# Nanobody side chains at a helical site on a PaaI family thioesterase

How does a nanobody grip a surface where greasy side chains sit among amides and positive charges? That was the problem posed by this site on a PaaI family thioesterase from Pseudomonadota. Its helices offered valine, leucine, isoleucine, phenylalanine and methionine for packing, but a partner also had to accommodate glutamines, arginines and the backbone of neighboring loops.

Target sequence: MTENVGQQLTQIGQGRLPGHMGIVFTDAGDGWIEAEMPVRPEIMTAHGYLHAASVIALADTACGFGCMRSLPEGAQSFTTIELKSNYLGTARDGVVQTRAELQHGGRMTQVWDAVVTHQETGKKMALFRCTQMILYPRG

Starting nanobody: QVQLQESGGGLVQAGGSLRLSCAASGNISIFLFMGWYRQAPGKEREFVAGIAGGYTIYADSVKGRFTISRDNAKNTVYLQMNSLKPEDTAVYYCAALDKRTFESYWGQGTQVTVSS

Structure prediction before any mutation:
């Protein structure tokens, strides 16, 4: 993925949740996509740690763009019907990053996994899975 | 391959208006993003305005003066530039991002020159 493509993907999120969270796309390929997000006070809990919902925002955003890139022929879009996260750690600073990977690329559904890690330490922050329903035009 | 063709550039006096067009050779519904960038002499290329799905995005320097729009039937994206300033002088490039491949497409650019 070139710098221009990463910038274009990041710009799509401006004025919306991904831009508000500071999510930046760094790489993508067949069945995978990578993104990162700086840890900032605005996306923390009152206790001063990265909010669990912020971790979901990063993982879900990456999986959604991955799903879009992996849409089957004739598909128009998708909608998320389920997500789950298991939290293994937290962060107070630095950058968190994720690699989203396609687990099932069906005609009607996709399933994506994402592992969120703290970039500087390499420690796992969360395991994430979501299921998207694929939407087709009616005519 | 889809090709992008800009038009509408030219010379205009400060305070004037221009409308740029970007015509695609194919169906623009394949794009997740279409937008305009510009590059002034000796400067890096910068984002101007974009359209993604049903919403528009503007650089702070052009908000309130420029309007991006799309005509899906004509496979064309427009940039209406009002209240032009000499600082808007640049080559303006149309760009698009394929939603399935994440391939980026670029036009050849059109010159906009705003005289004092």
């Amino acid at each position: 993925m070139t710098e221009n493509v990463g910038q274009q993907l990041t710009q799509i999120g401006q004025g919306r949740l991904p831009g508000h969270m500071g999510i930046v796309f760094t790489d993508a390929g067949d069945g995978w996509i990578e993104a990162e997000m700086p840890v900032r006070p605005e996306i923390m809990t009152a206790h001063g740690y990265l909010h669990a919902a912020s971790v979901i925002a990063l993982a879900d955003t990456a999986c959604g763009f991955g799903c879009m890139r992996s849409l089957p022929e004739g598909a128009q879009s998708f909608t998320t019907i389920e997500l789950k996260s298991n939290y293994l750690g937290t962060a107070r600073d630095g950058v968190v990053q994720t690699r989203a990977e396609l687990q099932h690329g069906g005609r009607m559904t996709q399933v994506w996994d994402a592992v969120v890690t703290h970039q500087e330490t390499g420690k796992k922050m969360a395991l994430f899975r979501c299921t998207q329903m694929i939407l087709y035009p009616r005519g | 391959q889809v090709q992008l063709q800009e038009s509408g550039g030219g010379l205009v006096q400060a305070g004037g208006s221009l409308r740029l067009s970007c015509a695609a050779s194919g169906n623009i519904s394949i794009f997740l993003f279409m937008g305009w960038y510009r590059q002034a002499p000796g400067k890096e290329r910068e984002f101007v305005a974009g359209i993604a799905g049903g919403y528009t995005i503007y650089a702070d320097s052009v908000k309130g003066r420029f309007t991006i729009s799309r005509d899906n039937a004509k496979n064309t994206v427009y940039l209406q530039m009002n209240s032009l300033k000499p600082e808007d002088t640049a080559v303006y490039y149309c760009a698009a991002l394929d939603k399935r491949t994440f391939e980026s497409y670029w036009g050849q650019g059109t010159q906009v020159t705003v005289s004092s």

All structures and binding effects here came from computational models of the complex, and none was measured. Numbering runs sequentially along each chain rather than by an antibody scheme. Every replacement was in the nanobody, and each mutant was built from and compared with the best design so far.

## Ala52→Pro and Tyr55→Val

In CDR2, Ala52 packed against target Ile12. Tyr55 hydrogen-bonded to the backbone of that isoleucine and lay against both it and target Arg16.

Replacing the pair was predicted to impair binding severely, and no reliable docked arrangement emerged. Valine cannot make a side-chain hydrogen bond and proline restricts the backbone, so either could have been responsible.

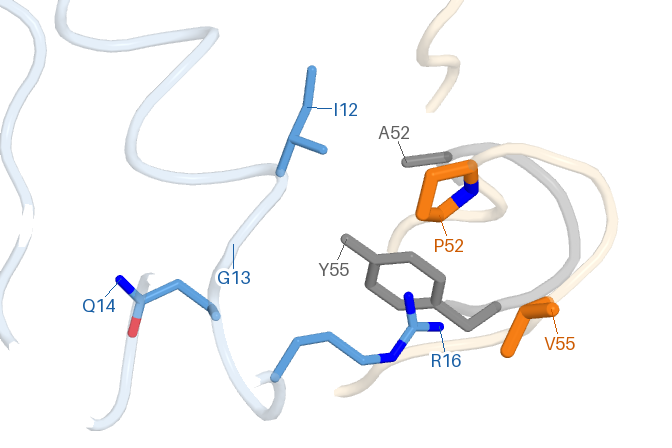
Tyr55→Val and Ala52→Pro near target Ile12, Gln14 and Arg16, with old side chains in gray, new ones in orange and target residues in blue. Dashes in these pictures mark polar contacts in a single prediction; the text follows the consensus of the predictions, so the two can differ.

## Tyr55→Met and Arg100→Met

This mutant changed Tyr55, at the target's Ile12 and Arg16, together with Arg100 in CDR3, which hydrogen-bonded to the backbone of target Leu71, Pro72 and Ala75.

The modelled interaction got much weaker, leaving the nanobody's position uncertain. Methionine has length but no hydrogen-bond donor in its side chain, so the mutant may have lost polar anchors on two target loops at once.

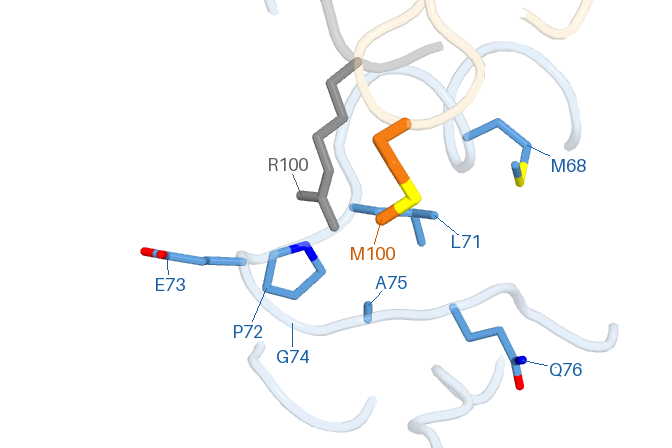
Arg100→Met beside target Leu71, Pro72 and Ala75.

## Leu97→Phe and Arg100→His

Leu97 in CDR3 rested on Val5, Gln8 and Leu9 of the target's N-terminal helix, while Arg100 reached the backbone of the target loop around Pro72.

The combination was computed to be highly unfavorable and gave no trustworthy complex. A rigid phenyl ring may have fitted the helix poorly, and histidine may have been too short to reach the loop.

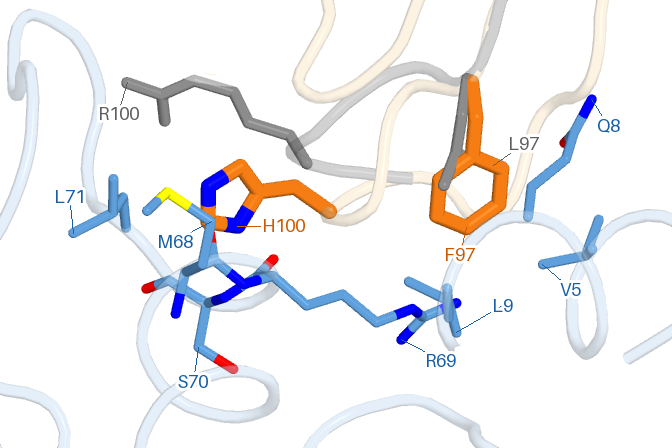
Leu97→Phe and Arg100→His overlaid on the earlier design's pose, with target Val5, Gln8, Leu9 and Leu71.

## Arg100→Gln and Phe102→Tyr

Arg100, with its three backbone partners, was replaced alongside Phe102, a CDR3 residue nestled among target Leu9, Ala28, Ile33, Phe65 and Arg69.

Predicted binding suffered greatly, and the mutant could not be placed with confidence. Tyrosine's hydroxyl might have crowded that largely nonpolar pocket, although glutamine's shorter reach and lack of charge were equally plausible causes.

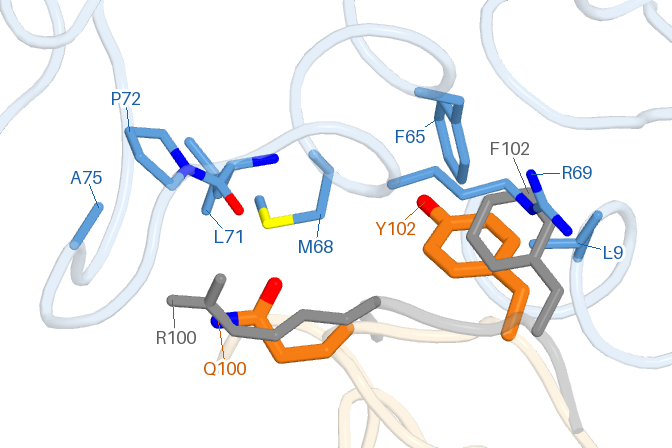
Phe102→Tyr and Arg100→Gln superimposed on the earlier design's pose, near target Leu9, Phe65, Arg69 and Pro72.

## Ala52→Tyr and Phe102→Asn

Here the small Ala52, touching target Ile12, became aromatic, while Phe102, in the pocket by target Leu9 and Ile33, became small and polar.

The modelled interaction got weaker, and the nanobody shifted. Tyr52 packed on target Ile12, Phe65 and Met68. Asn102 touched target Val5 and hydrogen-bonded to Arg69 and the Ala28 backbone.

Elsewhere, binder Leu32 traded target Ile12 and Phe65 for Met68, and binder Phe33 left target Gln8. Binder Arg45 gained a salt bridge to target Glu3, and binder Gly54 a backbone hydrogen bond to target Gln76. These polar gains apparently did not repay the lost packing.

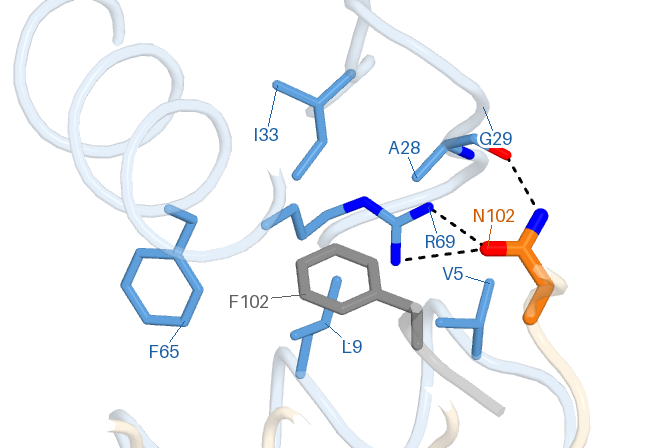
Phe102→Asn among target Val5, Leu9, Ala28 and Arg69.

## Lys99→Glu and Thr101→Trp

In CDR3, Lys99 lay against target Met68, and Thr101 used its backbone to hydrogen-bond with target Arg69.

These replacements were computed to be strongly unfavorable, with no dependable binding geometry. Tryptophan could in principle keep a backbone bond, so its bulk or the charge reversal at position 99 may have disturbed the loop.

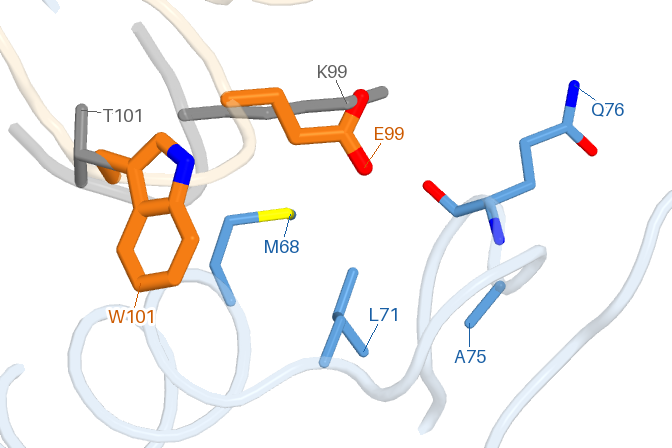
Thr101→Trp and Lys99→Glu laid onto the earlier design's pose, with target Met68, Leu71 and Ala75.

## Ile57→Tyr and Leu97→Val

Ile57 in CDR2 packed against target Ile12 and Gln14, and Leu97 covered target Val5, Gln8 and Leu9.

The pair was predicted to impair binding badly, and the docking was unresolved. Valine stays hydrophobic but is shorter and branches closer to the backbone, so it may have fitted the helix less well. Tyrosine may also have been too large at position 57.

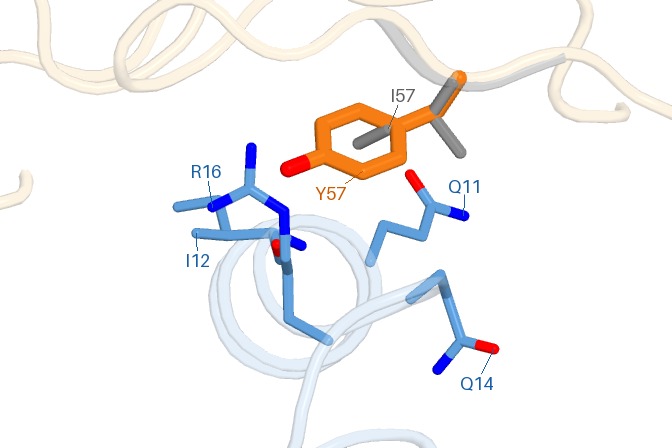
Ile57→Tyr placed on the earlier design's pose, beside target Gln11, Ile12 and Gln14.

## Gly53→Phe and Tyr55→Arg

Gly53 in CDR2 had no consistent contact with the target. Nearby, Tyr55 bonded to the target's Ile12 backbone and packed on Ile12 and Arg16.

This pair was predicted to improve binding, and the mutant became the best design so far. Phe53 packed against target Ile12 and Met68. Arg55 hydrogen-bonded to the backbone of both Ile12 and Gln14 and lay against target Arg16 despite their like charges. Added nonpolar packing and an extra backbone partner probably outweighed any repulsion, but neither replacement could be credited alone.

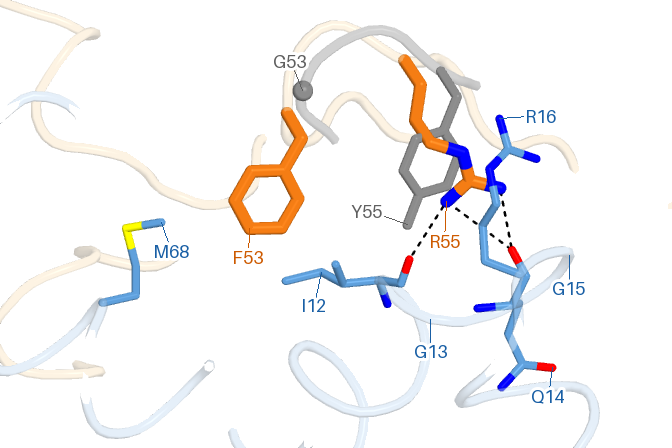
Tyr55→Arg and Gly53→Phe with target Ile12, Gln14, Arg16 and Met68.

## Ala52→Ser and Ala96→Leu

Ala52 still sat against target Ile12, whereas Ala96 in CDR3 only grazed target Gln8.

The modelled interaction got stronger, and both replacements were carried forward. Ser52 kept the Ile12 contact, Leu96 found no regular partner on the target, and binder Phe33 gained packing on target Gln11. The contacts did not clearly explain the gain, which may have come from a subtle reshaping of the binder.

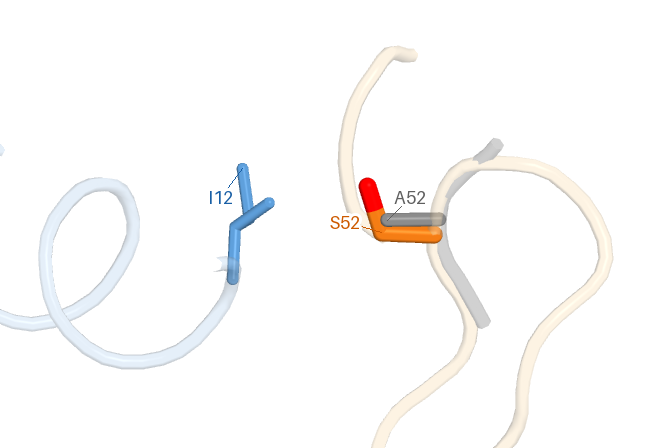
Ala52→Ser next to target Ile12.

## Leu97→Tyr and Phe102→Trp

Two CDR3 residues grew larger: Leu97, on target Val5, Gln8 and Leu9, and Phe102, which now touched target Leu9, Ala28 and Arg69.

The change was computed to be very unfavorable, and no credible complex formed in the model. Both original side chains met target Leu9, so enlarging them together could have overfilled the space around it.

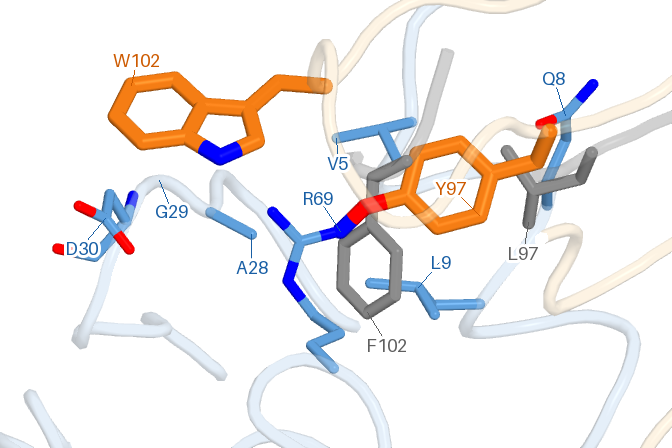
Phe102→Trp and Leu97→Tyr around target Val5, Leu9, Ala28 and Arg69.

## Phe33→Leu and Thr56→Glu

Phe33 in CDR1 packed on target Gln8, Gln11 and Ile12. Thr56 in CDR2 had no lasting target contact.

The two replacements were computed to be favorable and joined the best design so far. Leu33 kept Gln8 and Ile12 but released Gln11, and binder Tyr37 regained a hydrogen bond to that glutamine. Binder Arg45 lost one to target Asn4.

The smaller leucine may have made room for Gln11 to meet Tyr37. Glu56 made no steady contact, though its negative charge might have helped from a distance near target Arg16.

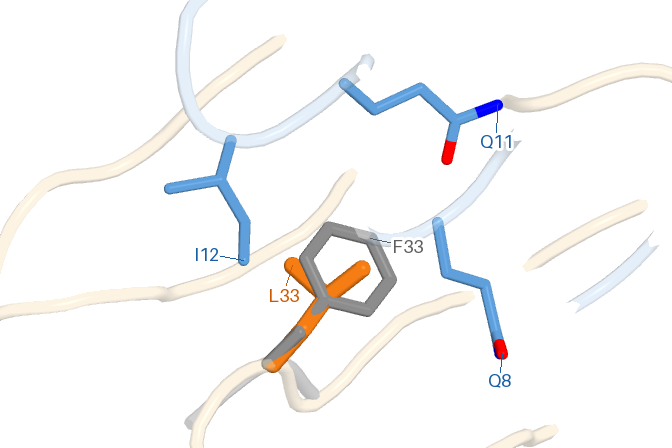
Phe33→Leu against target Gln8, Gln11 and Ile12.

## Arg55→Tyr and Lys99→Met

Arg55, bonded to the backbone of target Ile12 and Gln14, reverted to tyrosine. Lys99, by then only brushing target Met68 and Arg69, became methionine.

The modelled interaction got far weaker. Tyr55 made only glancing contact with target Arg16, Met99 packed on target Leu9, and binder Tyr37 lost its bond to target Gln11. Tyrosine did not recover its original backbone bond, which suggested that its fit depended on the surrounding residues, though Met99 could have contributed to the loss.

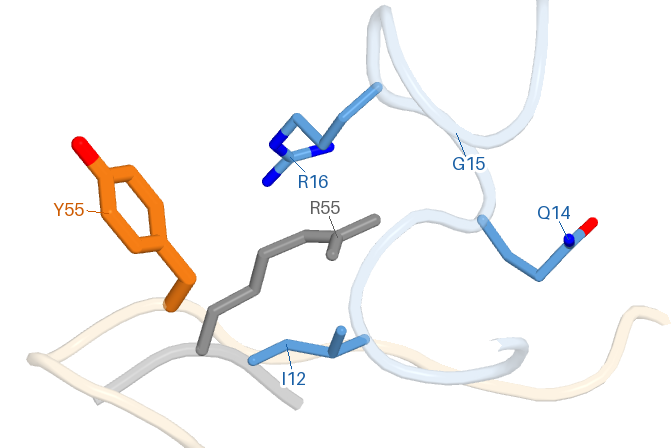
Arg55→Tyr beside target Ile12, Gln14 and Arg16.

## Arg55→Leu and Leu97→Asp

This mutant changed Arg55, at the backbone of target Ile12 and Gln14, and Leu97, on target Val5, Gln8 and Leu9.

It was predicted to impair binding sharply and lacked a well-defined placement. Both replacements looked mismatched: leucine had no side-chain donor for the backbone, and aspartate brought a charge to a mostly nonpolar patch.

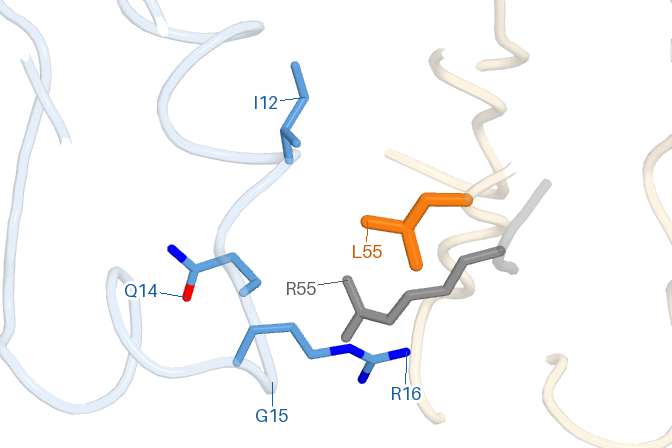
Arg55→Leu near target Ile12, Gln14 and Arg16.

## Arg100→Gln and Phe102→Leu

Arg100 now only skimmed target Arg69, Leu71, Pro72 and Glu73. Phe102 packed on target Leu9, Ala28, Ile33 and Arg69.

The modelled interaction became considerably weaker. Leu102 touched target Val5, Leu9 and Arg69 but no longer reached the strand residues Ala28 and Ile33. The Gln100 backbone bonded to target Arg69 in place of Thr101, and binder Tyr37 lost its bond to target Gln11. Incomplete filling of the pocket was a likely cause, although the effect of losing Arg100 could not be separated.

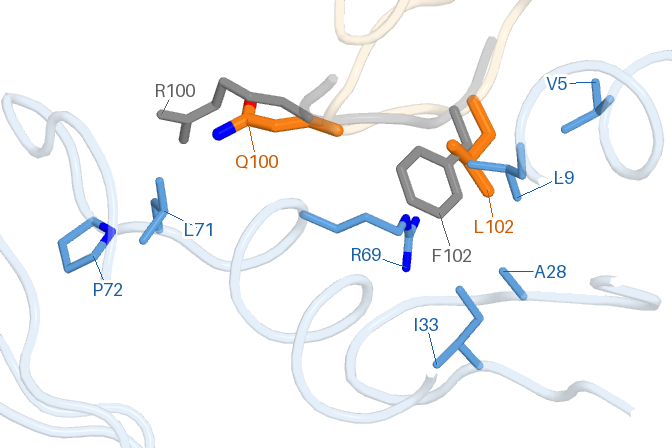
Phe102→Leu and Arg100→Gln with target Leu9, Ala28, Ile33, Arg69 and Pro72.

## Lys99→Phe and Ser104→Asn

Lys99 lightly touched target Met68 and Arg69, and Ser104 in CDR3 hydrogen-bonded to target Gln8.

Together the replacements were computed to be heavily unfavorable, leaving the binding mode undetermined. Asparagine can hydrogen-bond too, but its extra length may have spoiled the geometry. Alternatively, CDR3 may have needed its flexible, charged lysine.

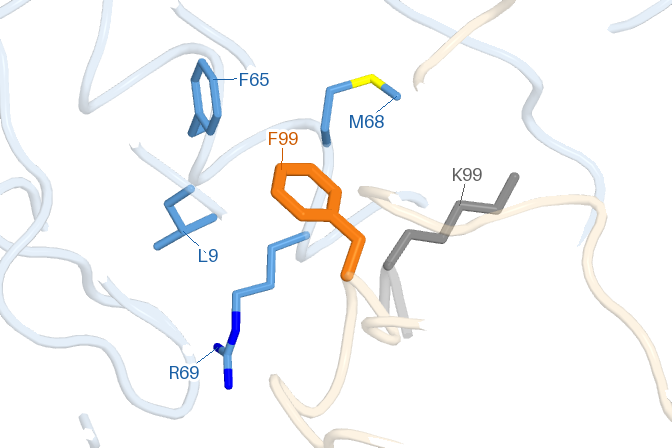
Lys99→Phe near target Leu9, Phe65, Met68 and Arg69.

## Leu97→Phe and Thr101→Pro

Leu97 packed on target Val5, Gln8 and Leu9, while the Thr101 backbone bonded to target Arg69.

A large loss of binding was predicted, without a convincing docked structure. Proline may have bent CDR3 away from Arg69, and phenylalanine may again have sat poorly on the helix.

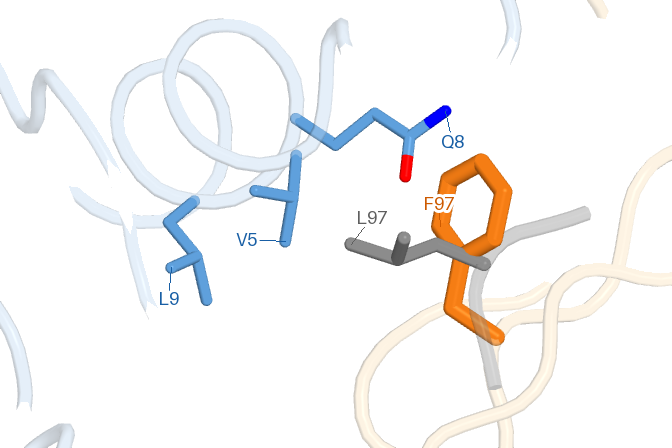
Leu97→Phe over target Val5, Gln8 and Leu9.

## What the predictions favor at this site

The best design overall carried Phe33→Leu, Ala52→Ser, Gly53→Phe, Tyr55→Arg, Thr56→Glu and Ala96→Leu. It was predicted to bind far better than the starting nanobody, with a confidently modelled interface.

Best design: QVQLQESGGGLVQAGGSLRLSCAASGNISIFLLMGWYRQAPGKEREFVAGISFGREIYADSVKGRFTISRDNAKNTVYLQMNSLKPEDTAVYYCALLDKRTFESYWGQGTQVTVSS

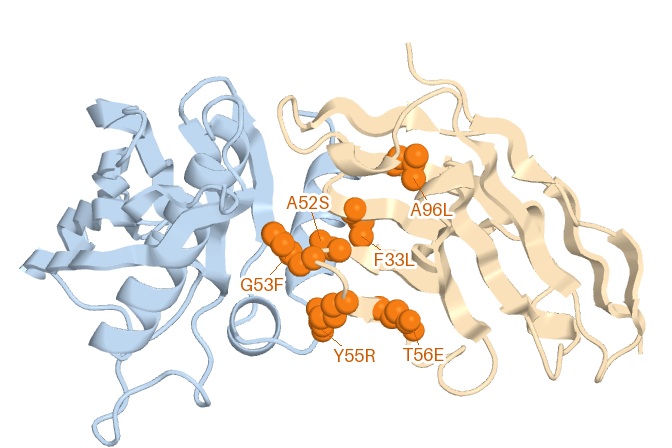
The whole final complex, with the target in pale blue, the binder in pale orange and side chains that differ from the start as orange spheres.

The predictions favored surrounding target Ile12 with the binder's Leu32, Leu33, Ile57, a small residue at 52 and an aromatic at 53 that also reached target Met68. At binder position 55 they favored a long donor, arginine, for the target's Ile12 and Gln14 backbone, even beside target Arg16.

In CDR3, they favored leucine at 97 on the N-terminal helix and phenylalanine at 102 between target Leu9, Ala28, Ile33 and Arg69. The supporting hydrogen bonds ran from binder Tyr37, Ser104 and the Thr101 backbone to target Gln11, Gln8 and Arg69, respectively. Framework Phe47 and Trp106 added packing on target Gln11 and Asn4.

Because replacements came in pairs, the warnings for single positions remain inferences. The models argued against nonpolar residues at 55, proline or a large ring at 52, and changes in size or polarity at 97 and 102. They also favored leaving Lys99, Arg100 and Thr101 alone, even though the first two ended up making little direct contact.